Binder Design Against a PadR Family Regulator: Mutations and Their Predicted Effects

The target is a PadR family transcriptional regulator from Aquificota bacterium, a member of a family of DNA-binding regulators. The binder is a 69-residue minibinder.

Target sequence: MEVTVGPHGWGYGGGWGKRGEWMALWVLVMVAEGPVHGYEILTRLREAGIPLNPGTLYRTLRTLEAQGLVESRWVMCGGPARRLYRITPQGWAHLRELRDLLQEQKRALEEVMERINKLG
Starting binder, the first baseline: QPFLIFSYFRALFYADEILDFLIKEVNKSDLSPKEIKILKKIAKIMLKAYDTIFDYFDELFEEEEEESQ

Predicted structure:
């Protein structure tokens, strides 16, 4: 018997090991690298091997914005207006929480590695 | 190198399951030398992934701190 589903969010009241939540975290990282349009995020995801449909990407961006982790503005550059996304101070704080969690996991792994080294 | 960083980041989302496996195996009293070598390789790969992601985050956070001045 295997559990195949569960609402477990990493750092948000559960692990980010669930596909939807880690996707949101990676999108946040891409916005943190600098202000970016939604189509550029979609292109980067496709190049990284994650073919995400635009509707799902924009729903993810709306969720991040509703949480205060990113913000957006319409920008006009002689063509159709496009949204430009940027990370907020709260978004930066959220990425630091992720780094802290990963550090805790690494410390646990270092203890395991020490034990393995003593065995052989 | 966005593809490589993304791959390490994605792999670390499964790290808790792999860590649990390693803890369970390390507590066994009858591991063979071959099994010990395999556990070492797995742990080393995971440590490298953590270090790679931390280097990336350190650079990202340095940029943010400079802009907040």
């Amino acid at each position: 018997m295997e559990v195949t589903v569960g609402p477990h969010g990493w750092g948000y009241g559960g692990g980010w090991g669930k596909r939807g939540e880690w996707m949101a975290l990676w999108v946040l990282v891409m916005v943190a690298e600098g202000p970016v349009h939604g189509y550029e995020i979609l292109t980067r995801l496709r190049e990284a091997g994650i073919p995400l449909n635009p509707g799902t990407l924009y729903r993810t961006l709306r969720t991040l914005e509703a949480q205060g982790l990113v913000e957006s503005r319409w920008v006009m550059c002689g063509g159709p207006a496009r949204r430009l996304y940027r990370i907020t101070p709260q978004g930066w704080a959220h990425l630091r929480e992720l780094r802290d969690l990963l550090q805790e996991q690494k410390r646990a792994l270092e203890e395991v590695m020490e034990r393995i080294n003593k065995l052989g | 190198q966005p593809f490589l960083i993304f791959s390490y980041f994605r792999a670390l989302f499964y790290a808790d399951e792999i860590l649990d496996f390693l803890i369970k195996e390390v507590n066994k009293s009858d591991l063979s030398p071959k099994e010990i070598k395999i556990l070492k390789k797995i742990a080393k790969i995971m440590l490298k992934a953590y270090d790679t992601i931390f280097d990336y985050f350190d650079e990202l956070f340095e940029e943010e701190e400079e802009e907040s001045q």

Everything here, structures and binding effects alike, is computed; nothing has been measured.

The site combines a target helix carrying Trp22, Leu25, Trp26 and Val29, a nearby loop with Gly49 and Ile50, and a long helix running from Trp92 to Leu119. It is largely greasy, but edged with charge: Arg96, Arg99, Lys106 and Arg115 on the long helix, and Glu33 near the first. The binder lays two helices across it. The early part of helix 1 faces Trp22 and Trp26, while its later part meets the far end of the long helix. Helix 2 follows the long helix back towards Trp92. Each mutant below is compared with the baseline, the best design so far.

1. Say we engineer Phe6Leu, Ile36Asp, Ala43Arg and Phe61Ala into the binder. Gain, loss, or no real change in predicted binding? Loss, and a large one; the baseline stays. In the baseline, Phe6 on helix 1 contacts target Trp22, Trp26 and Ile50. On helix 2, Ile36 meets Leu119, Ala43 meets Met113, and Phe61 covers Trp92, Leu95, Arg96 and Arg99. The mutant has no reliable predicted arrangement on the target, so its new contacts can't be read. Placing a charged Asp against greasy Leu119 probably hurts, but the four mutations can't be separated.

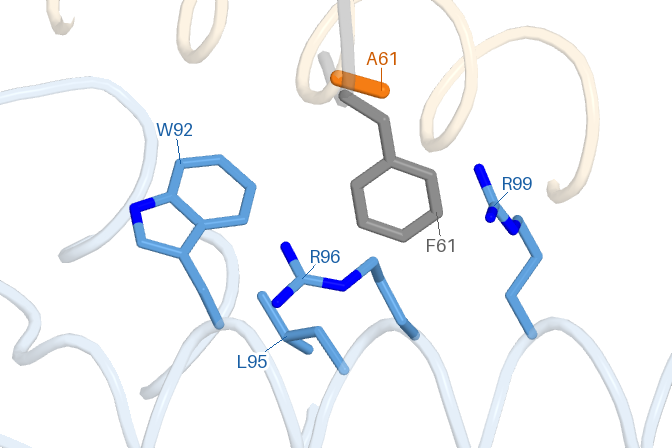
Close-up of Phe61Ala, with the old side chain gray, the new one orange, and target residues Trp92, Leu95, Arg96 and Arg99 blue. Here and below, any dashes link polar atoms that lie close in one sampled model; the discussion ignores those that don't recur across predictions.

2. How should the Arg10Leu, Phe13Gly, Tyr50Phe and Phe54Ile mutant be ranked against the baseline in predicted binding? Above it; all four mutations carry forward into a new baseline. On helix 1, Arg10 loses its contact with target Trp22, and Phe13 gives up a broad patch including Trp16, Trp22 and Leu25. On helix 2, Phe50 keeps Tyr50's contacts with Leu102, Gln105, Lys106 and Leu109 but drops the hydrogen bond to Gln105. Ile54 still touches Leu102, Gln103 and Lys106, though not Arg99. Elsewhere, binder Asp16 now hydrogen-bonds to Gln105. With more contacts lost than gained at the mutated positions, the contacts don't explain the improvement.

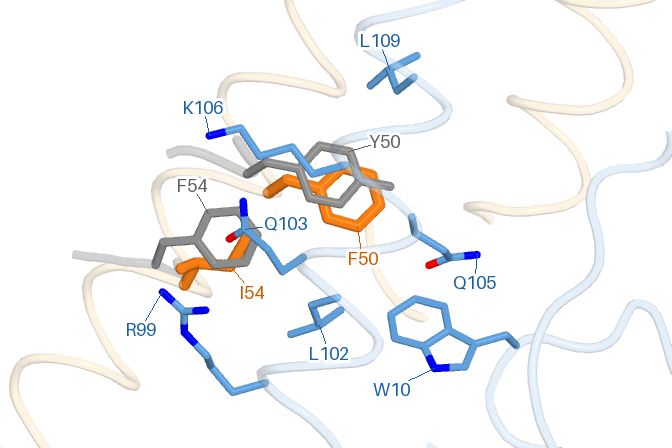
Close-up of Tyr50Phe and Phe54Ile, with target residues Trp10, Arg99, Leu102, Gln103, Gln105, Lys106 and Leu109.

3. When comparing with the baseline, does the Glu17Tyr, Leu31Phe, Phe57Lys and Leu60Met mutant show improved predicted binding? No, predicted binding declines sharply, and the baseline stays. Before the change, Glu17 has no steady target contact and Leu31, in the loop between the helices, only grazes Leu119. On helix 2, Phe57 contacts Val29, Leu98, Arg99 and Leu102, and Leu60 covers Ala32, Glu33 and Trp92. No dependable arrangement is predicted for the mutant. Lys57 would bring positive charge to a greasy patch beside target Arg99, a likely but unisolated cause.

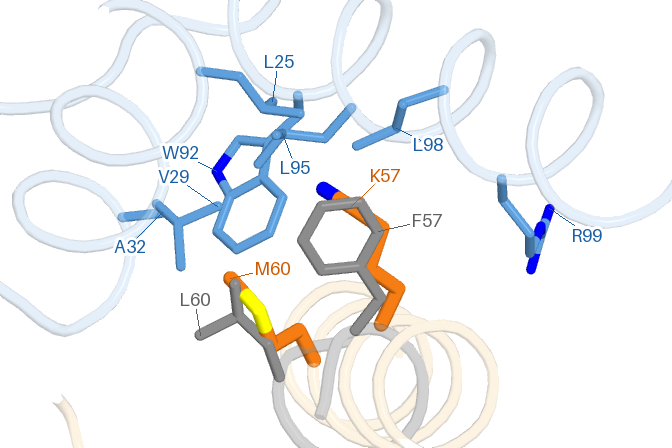
Close-up of Leu60Met and Phe57Lys, with target residues Leu25, Val29, Ala32, Trp92, Leu95, Leu98 and Arg99.

4. Is the Pro2Asn and Phe57Met mutant a stronger predicted binder than the baseline? No, about equivalent; the baseline is kept. At the start of helix 1, Pro2 rests on target Ala48, and Asn2 makes only slight contact with Ala48 and Arg44. On helix 2, Met57 holds Arg99 and reaches Leu95, but leaves Val29, Leu98 and Leu102. Binder Phe9 picks up Val29, while Ile5 loses Trp26. Met is flexible and greasy, which may let it stand in partly for Phe here.

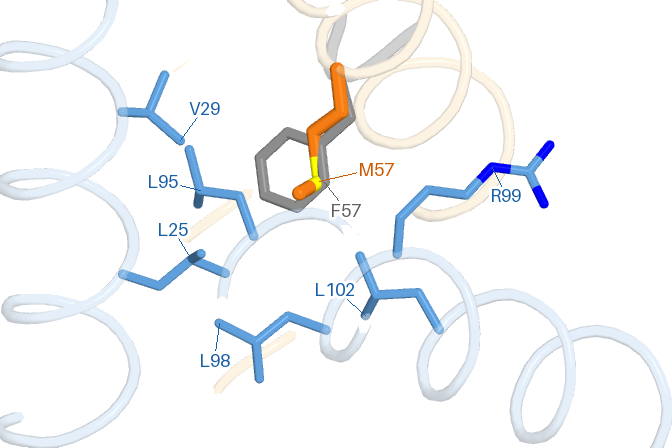
Close-up of Phe57Met, with target residues Leu25, Val29, Leu95, Leu98, Arg99 and Leu102.

5. Up, down, or flat: predicted binding after Tyr8His, Ile36Phe, Leu47Met and Glu64Asp? Down, and the baseline stays. Residue 8 on helix 1 has no steady target contact either way. On helix 2, Phe36 still meets Leu119, Met47 keeps Lys106 and Leu109 and adds Glu110, and Asp64 retains both its contact with Trp92 and its salt bridge to Arg96. What disappears lies elsewhere: binder Leu39 leaves Ile116, and Lys40 loses its hydrogen bond to the backbone of Gly120. Those losses fit the decline, but don't show which mutation causes it.

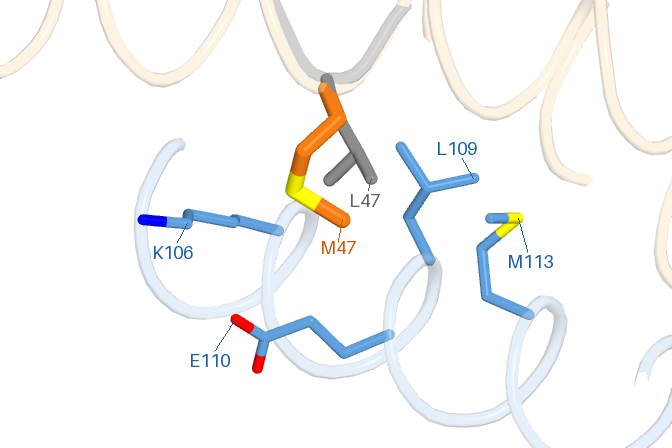
Close-up of Leu47Met, with target residues Lys106, Leu109, Glu110 and Met113.

6. Should Pro2Tyr and Phe6Tyr go into the affinity-maturation round? Yes; together they are predicted to boost binding, and both join the baseline. Pro2 touches only target Ala48, whereas Tyr2 contacts Trp26, Ala48 and Ile50 and hydrogen-bonds to Trp26. One helix turn along, Phe6 barely reaches Ile50 in this baseline, while Tyr6 covers both Trp26 and Ile50. Binder Phe3, Phe9 and Tyr14 also gain contacts, with Ile50, Trp22 and Lys18. Tyr probably suits this spot because it offers an aromatic face and a polar hydroxyl together, though the two mutations aren't tested apart.

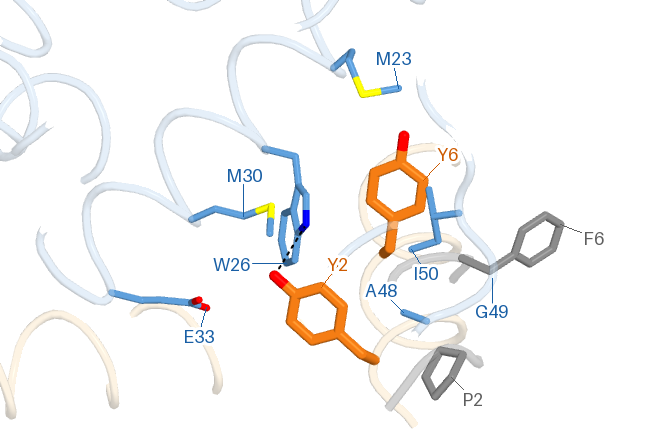
Close-up of Pro2Tyr and Phe6Tyr, with target residues Met23, Trp26, Met30, Glu33, Ala48, Gly49 and Ile50.

7. Say we engineer Tyr2Glu and Phe9Tyr into the binder. Gain, loss, or no real change in predicted binding? Loss; the baseline stays. Glu2 forms a salt bridge with target Arg44 but abandons Trp26, Ala48 and Ile50. Further along helix 1, Phe9 contacts Trp22, Leu25, Trp26 and Leu98, and Tyr9 keeps only Leu25 and Trp26. The new charge pair apparently doesn't repay the lost greasy contact, though either mutation could be responsible.

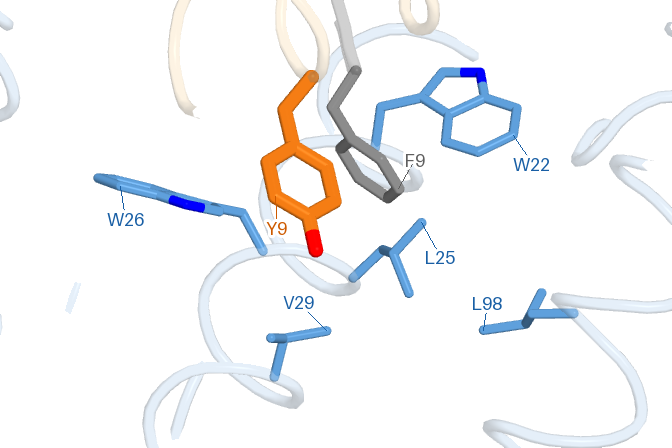
Close-up of Phe9Tyr, with target residues Trp22, Leu25, Trp26, Val29 and Leu98.

8. How should the Phe9Ile and Lys44Glu mutant be ranked against the baseline in predicted binding? Below it; the baseline stays. Ile9 still touches target Trp22 and Trp26 but loses Leu25 and Leu98. On helix 2, Glu44 keeps Lys44's contact with Met113. Tyr2 also loses its contact and hydrogen bond with Trp26. Ile is smaller than Phe and not aromatic, so it probably fills this pocket less well.

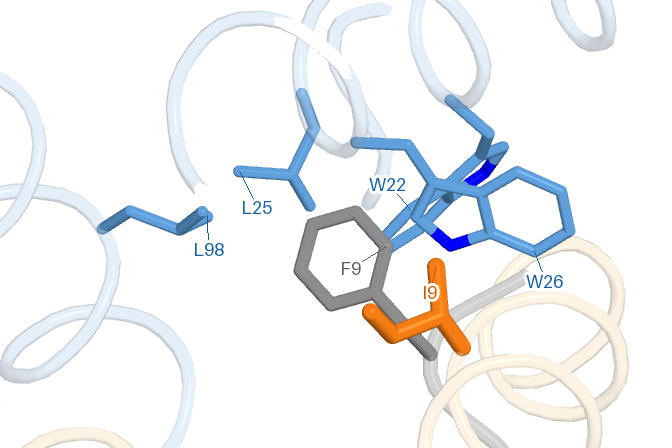
Close-up of Phe9Ile, with target residues Trp22, Leu25, Trp26 and Leu98.

9. When comparing with the baseline, does the Gly13Leu, Tyr14Gln, Phe50His and Ile54Gln mutant show improved predicted binding? No, predicted binding declines, and the baseline stays. On helix 1, Leu13 and Gln14 both touch target Trp22, with Gln14 giving up Lys18. On helix 2, His50 gains hydrogen bonds to Gln105 and to the backbone of Leu102 but loses Leu109. Gln54 swaps contact with Leu102 and Gln103 for a hydrogen bond to Lys106. Polar side chains probably serve this greasy stretch less well, although four mutations share the result.

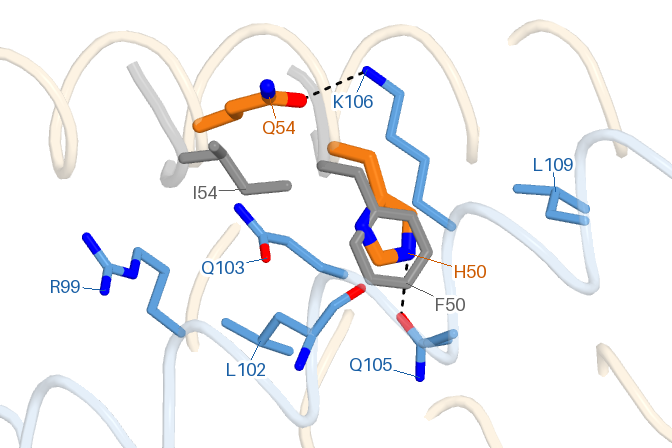
Close-up of Phe50His and Ile54Gln, with target residues Arg99, Leu102, Gln103, Gln105, Lys106 and Leu109.

10. Is the Gly13Glu and Leu39Met mutant a stronger predicted binder than the baseline? No, weaker; the baseline stays. Gly13 on helix 1 only brushes target Lys18 and Trp22, while Glu13 settles on Trp22. Met39 on helix 2 keeps Leu39's contact with Ile116. The larger shift is at Tyr2, which trades its hydrogen bond to Trp26 for one to Glu33 and leaves Ala48. The side chain added at 13 may disturb this end of helix 1.

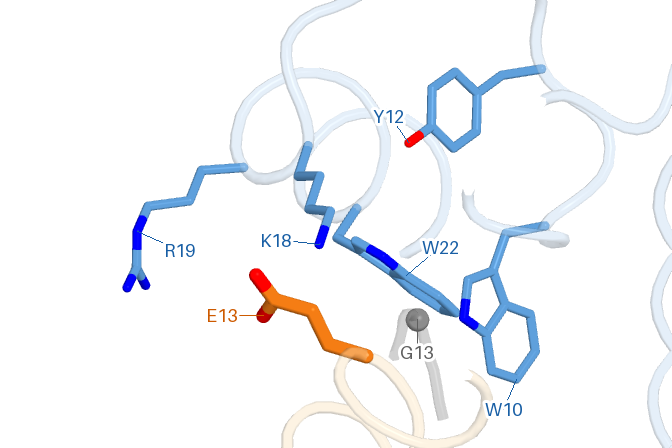
Close-up of Gly13Glu, with target residues Trp10, Tyr12, Lys18, Arg19 and Trp22.

11. Up, down, or flat: predicted binding after Tyr2Phe and Gly13Leu? Down, and the baseline stays. Phe2 remains on target Trp26 and Ala48 and adds Met30 and Arg44, but it loses Ile50 and the hydrogen bond to Trp26. Leu13 gains firm contact with Arg19 and Trp22. Phe lacks Tyr's hydroxyl, so the missing hydrogen bond is a plausible cost, but Leu13 may share the blame.

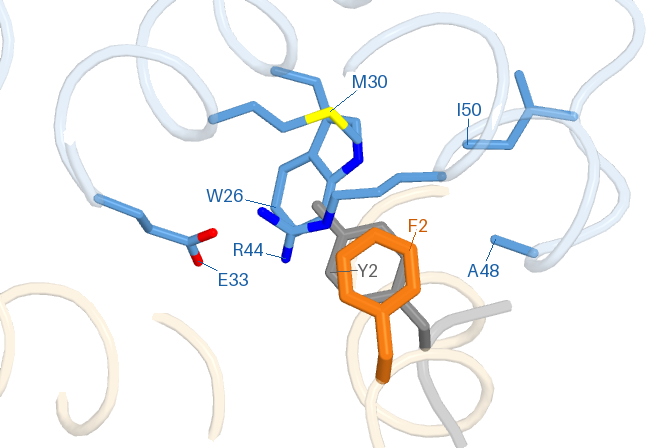
Close-up of Tyr2Phe, with target residues Trp26, Met30, Glu33, Arg44, Ala48 and Ile50.

12. Should Phe9Ile and Gly13Glu go into the affinity-maturation round? No; together they are predicted to undermine binding badly, and the baseline stays. Ile9 holds only target Trp26, losing Trp22, Leu25 and Leu98, while Glu13 rests on Trp22. Tyr2 again exchanges Trp26 for Glu33 as its hydrogen-bond partner. The smaller side chain at 9 probably leaves the greasy pocket underfilled, with Glu13 perhaps adding to the harm.

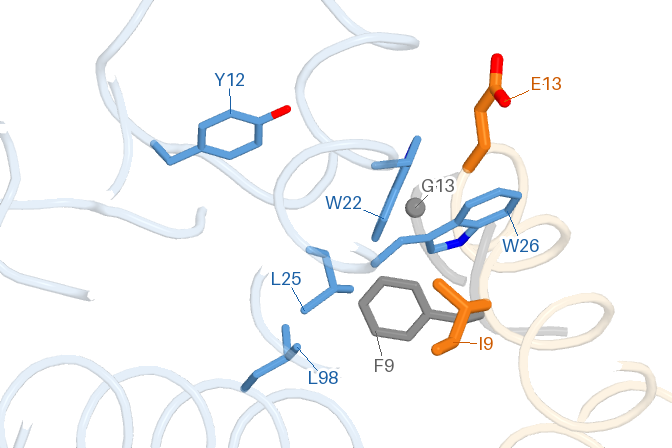
Close-up of Phe9Ile and Gly13Glu, with target residues Tyr12, Trp22, Leu25, Trp26 and Leu98.

13. Say we engineer Gly13Glu and Lys40Arg into the binder. Gain, loss, or no real change in predicted binding? Loss; the baseline stays. Glu13 touches target Arg19 and Trp22 and hydrogen-bonds to the backbone of Arg19. On helix 2, Arg40 keeps Ile116, adds Met113, and replaces Lys40's hydrogen bond to the backbone of Gly120 with one to Asn117. The mutated positions gain contacts, so they don't explain the decline; Tyr2's lost hydrogen bond to Trp26 may contribute.

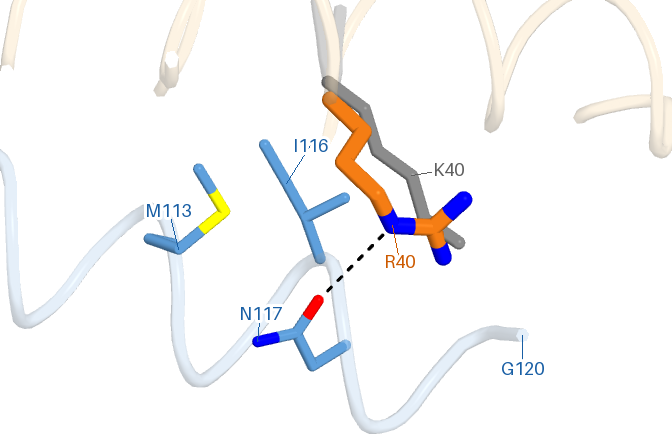
Close-up of Lys40Arg, with target residues Met113, Ile116, Asn117 and Gly120.

14. How should the Leu19Tyr, Lys40Arg, Tyr56Asn and Glu64Val mutant be ranked against the baseline in predicted binding? Far below it; the baseline stays. On helix 1, Tyr19 trades target Gln105 for Val112 while keeping Ala108 and Leu109. On helix 2, Arg40 again favors Asn117 over Gly120. Asn56 loses both Trp26 and the hydrogen bond to Glu33, and Val64 keeps Trp92 but loses the salt bridge to Arg96. The lost polar and charged links probably matter, though no single mutation is isolated.

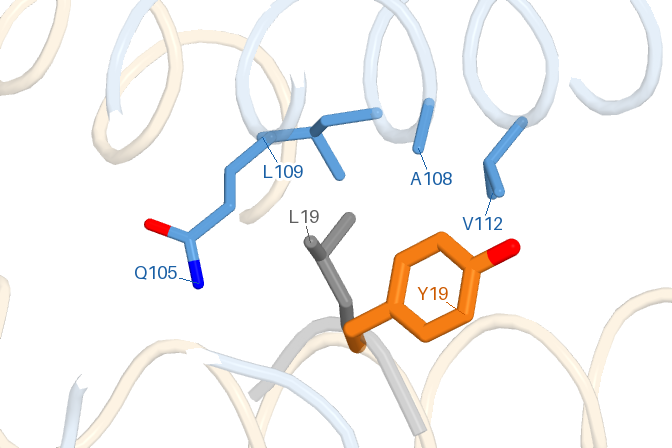
Close-up of Leu19Tyr, with target residues Gln105, Ala108, Leu109 and Val112.

15. When comparing with the baseline, does the Phe9Ile and Lys40Arg mutant show improved predicted binding? No, predicted binding declines, and the baseline stays. Ile9 keeps target Trp22, Leu25 and Trp26 this time, losing only Leu98. Arg40 makes the same exchange of Gly120 for Asn117. Tyr2 leaves Trp26 and Ala48 and moves onto Glu33. Ile's smaller, non-aromatic side chain again looks like a poorer fit, but Arg40 can't be cleared.

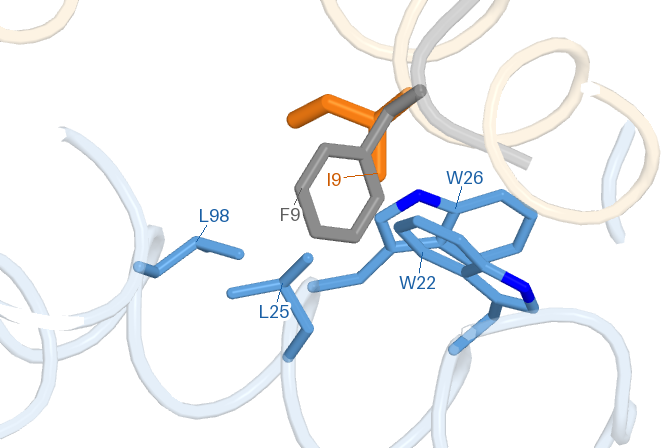
Close-up of Phe9Ile, with target residues Trp22, Leu25, Trp26 and Leu98.

16. Is the Phe3Pro, Lys40Arg, Phe61Glu and Glu64His mutant a stronger predicted binder than the baseline? No, weaker; the baseline stays. On helix 1, Pro3 loses target Ile50. On helix 2, Arg40 repeats its switch to Asn117. Glu61 gains a salt bridge to Arg96 but gives up Trp92, Leu95 and Arg99, and His64 keeps Trp92 without the Arg96 salt bridge. Glu61 probably can't replace the broad greasy surface of Phe61, though it is one change among four.

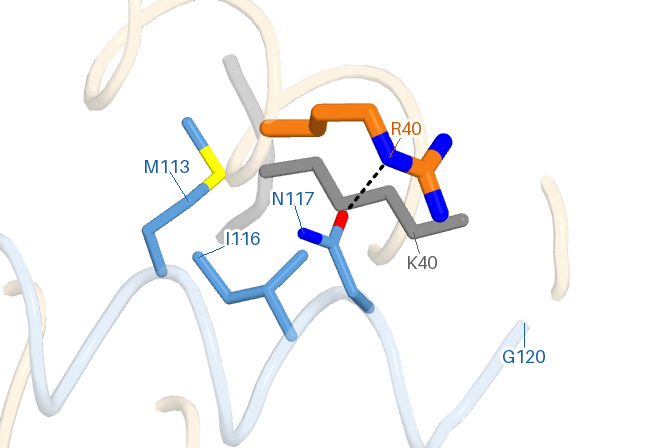
Close-up of Lys40Arg, with target residues Met113, Ile116, Asn117 and Gly120.

17. Up, down, or flat: predicted binding after Ile5Thr, Gly13Tyr, Val26Ile and Phe57Met? Down, and the baseline stays. On helix 1, Thr5 loses target Trp26, Tyr13 lands on Arg19 and Met23, and Ile26 keeps Arg115 and Ile116 while adding Leu119. On helix 2, Met57 holds Arg99 and gains Leu95 but loses Val29 and Leu98. Tyr2 also lets go of Trp26, Ala48 and Ile50's neighborhood is left less well covered. Smaller, more polar Thr5 probably weakens the greasy contact with Trp26, but the cause remains shared.

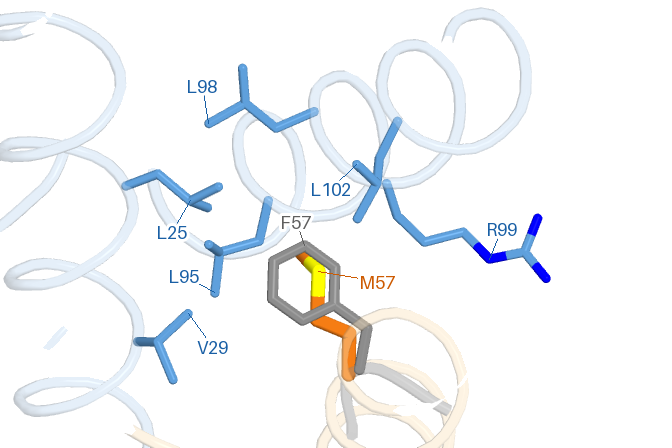
Close-up of Phe57Met, with target residues Leu25, Val29, Leu95, Leu98, Arg99 and Leu102.

18. Should Tyr2Ile and Ala43Tyr go into the affinity-maturation round? No; they are predicted to undermine binding severely, and the baseline stays. Ile2 barely meets target Ala48, losing Trp26, Ile50 and the hydrogen bond. On helix 2, Tyr43 keeps Met113 and adds Leu109. Ile has neither an aromatic ring nor a hydroxyl to offer Trp26, which probably costs binding, though bulky Tyr43 may also contribute.

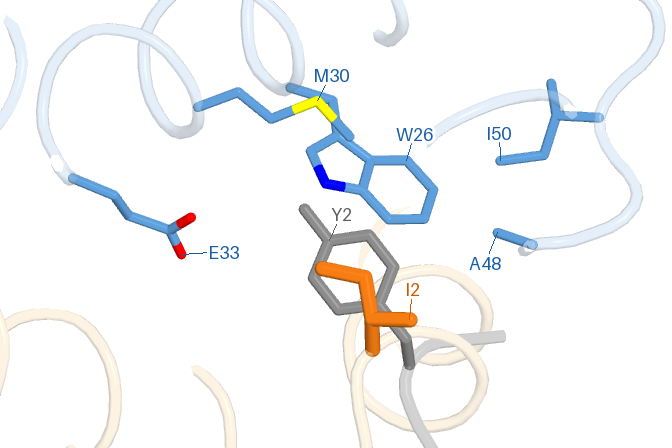
Close-up of Tyr2Ile, with target residues Trp26, Met30, Glu33, Ala48 and Ile50.

The best design overall is therefore the mutant from paragraph 6, which also carries the four mutations from paragraph 2. It is predicted to bind better than the starting binder.

Final binder sequence: QYFLIYSYFLALGYADEILDFLIKEVNKSDLSPKEIKILKKIAKIMLKAFDTIIDYFDELFEEEEEESQ

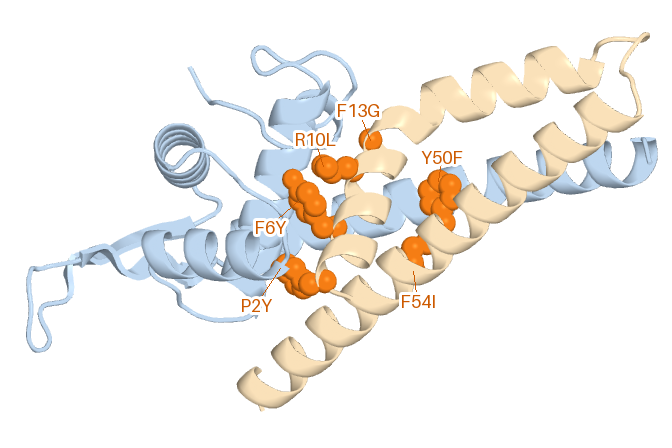
The whole final complex, with the target pale blue, the binder pale orange, and the side chains that differ from the start shown as orange spheres.

What does this target want from a binder? At the start of helix 1, the predictions favor aromatic side chains facing Trp26 and Ile50. Tyr2 and Tyr6 arrive together in the best design, and Glu, Phe and Ile at position 2 all appear in weaker mutants. Phe9 looks like the right filling for the pocket around Trp22, Leu25, Trp26 and Leu98: Tyr appears in one weaker mutant and Ile in three. Gly13 is best left small, since Leu, Glu and Tyr all come with losses despite touching more of the target.

Along helix 2, the long target helix calls for greasy side chains: Phe50 and Ile54 around Leu102, then Phe57, Leu60 and Phe61 towards Trp92. Met57 is level with the baseline in one pairing but part of a weaker mutant in another. Charge belongs at the edges, where Asp51 pairs with Lys106, Asp58 with Arg99, and Glu64 with Arg96. Lys40 is worth keeping, as Arg appears only in weaker mutants, though never alone.

The predictions advise against putting charged or polar groups on the greasy stretches, and against counting contacts as proof of progress. Because every mutant combines several mutations, these remain leanings, and single mutations would be the way to test them.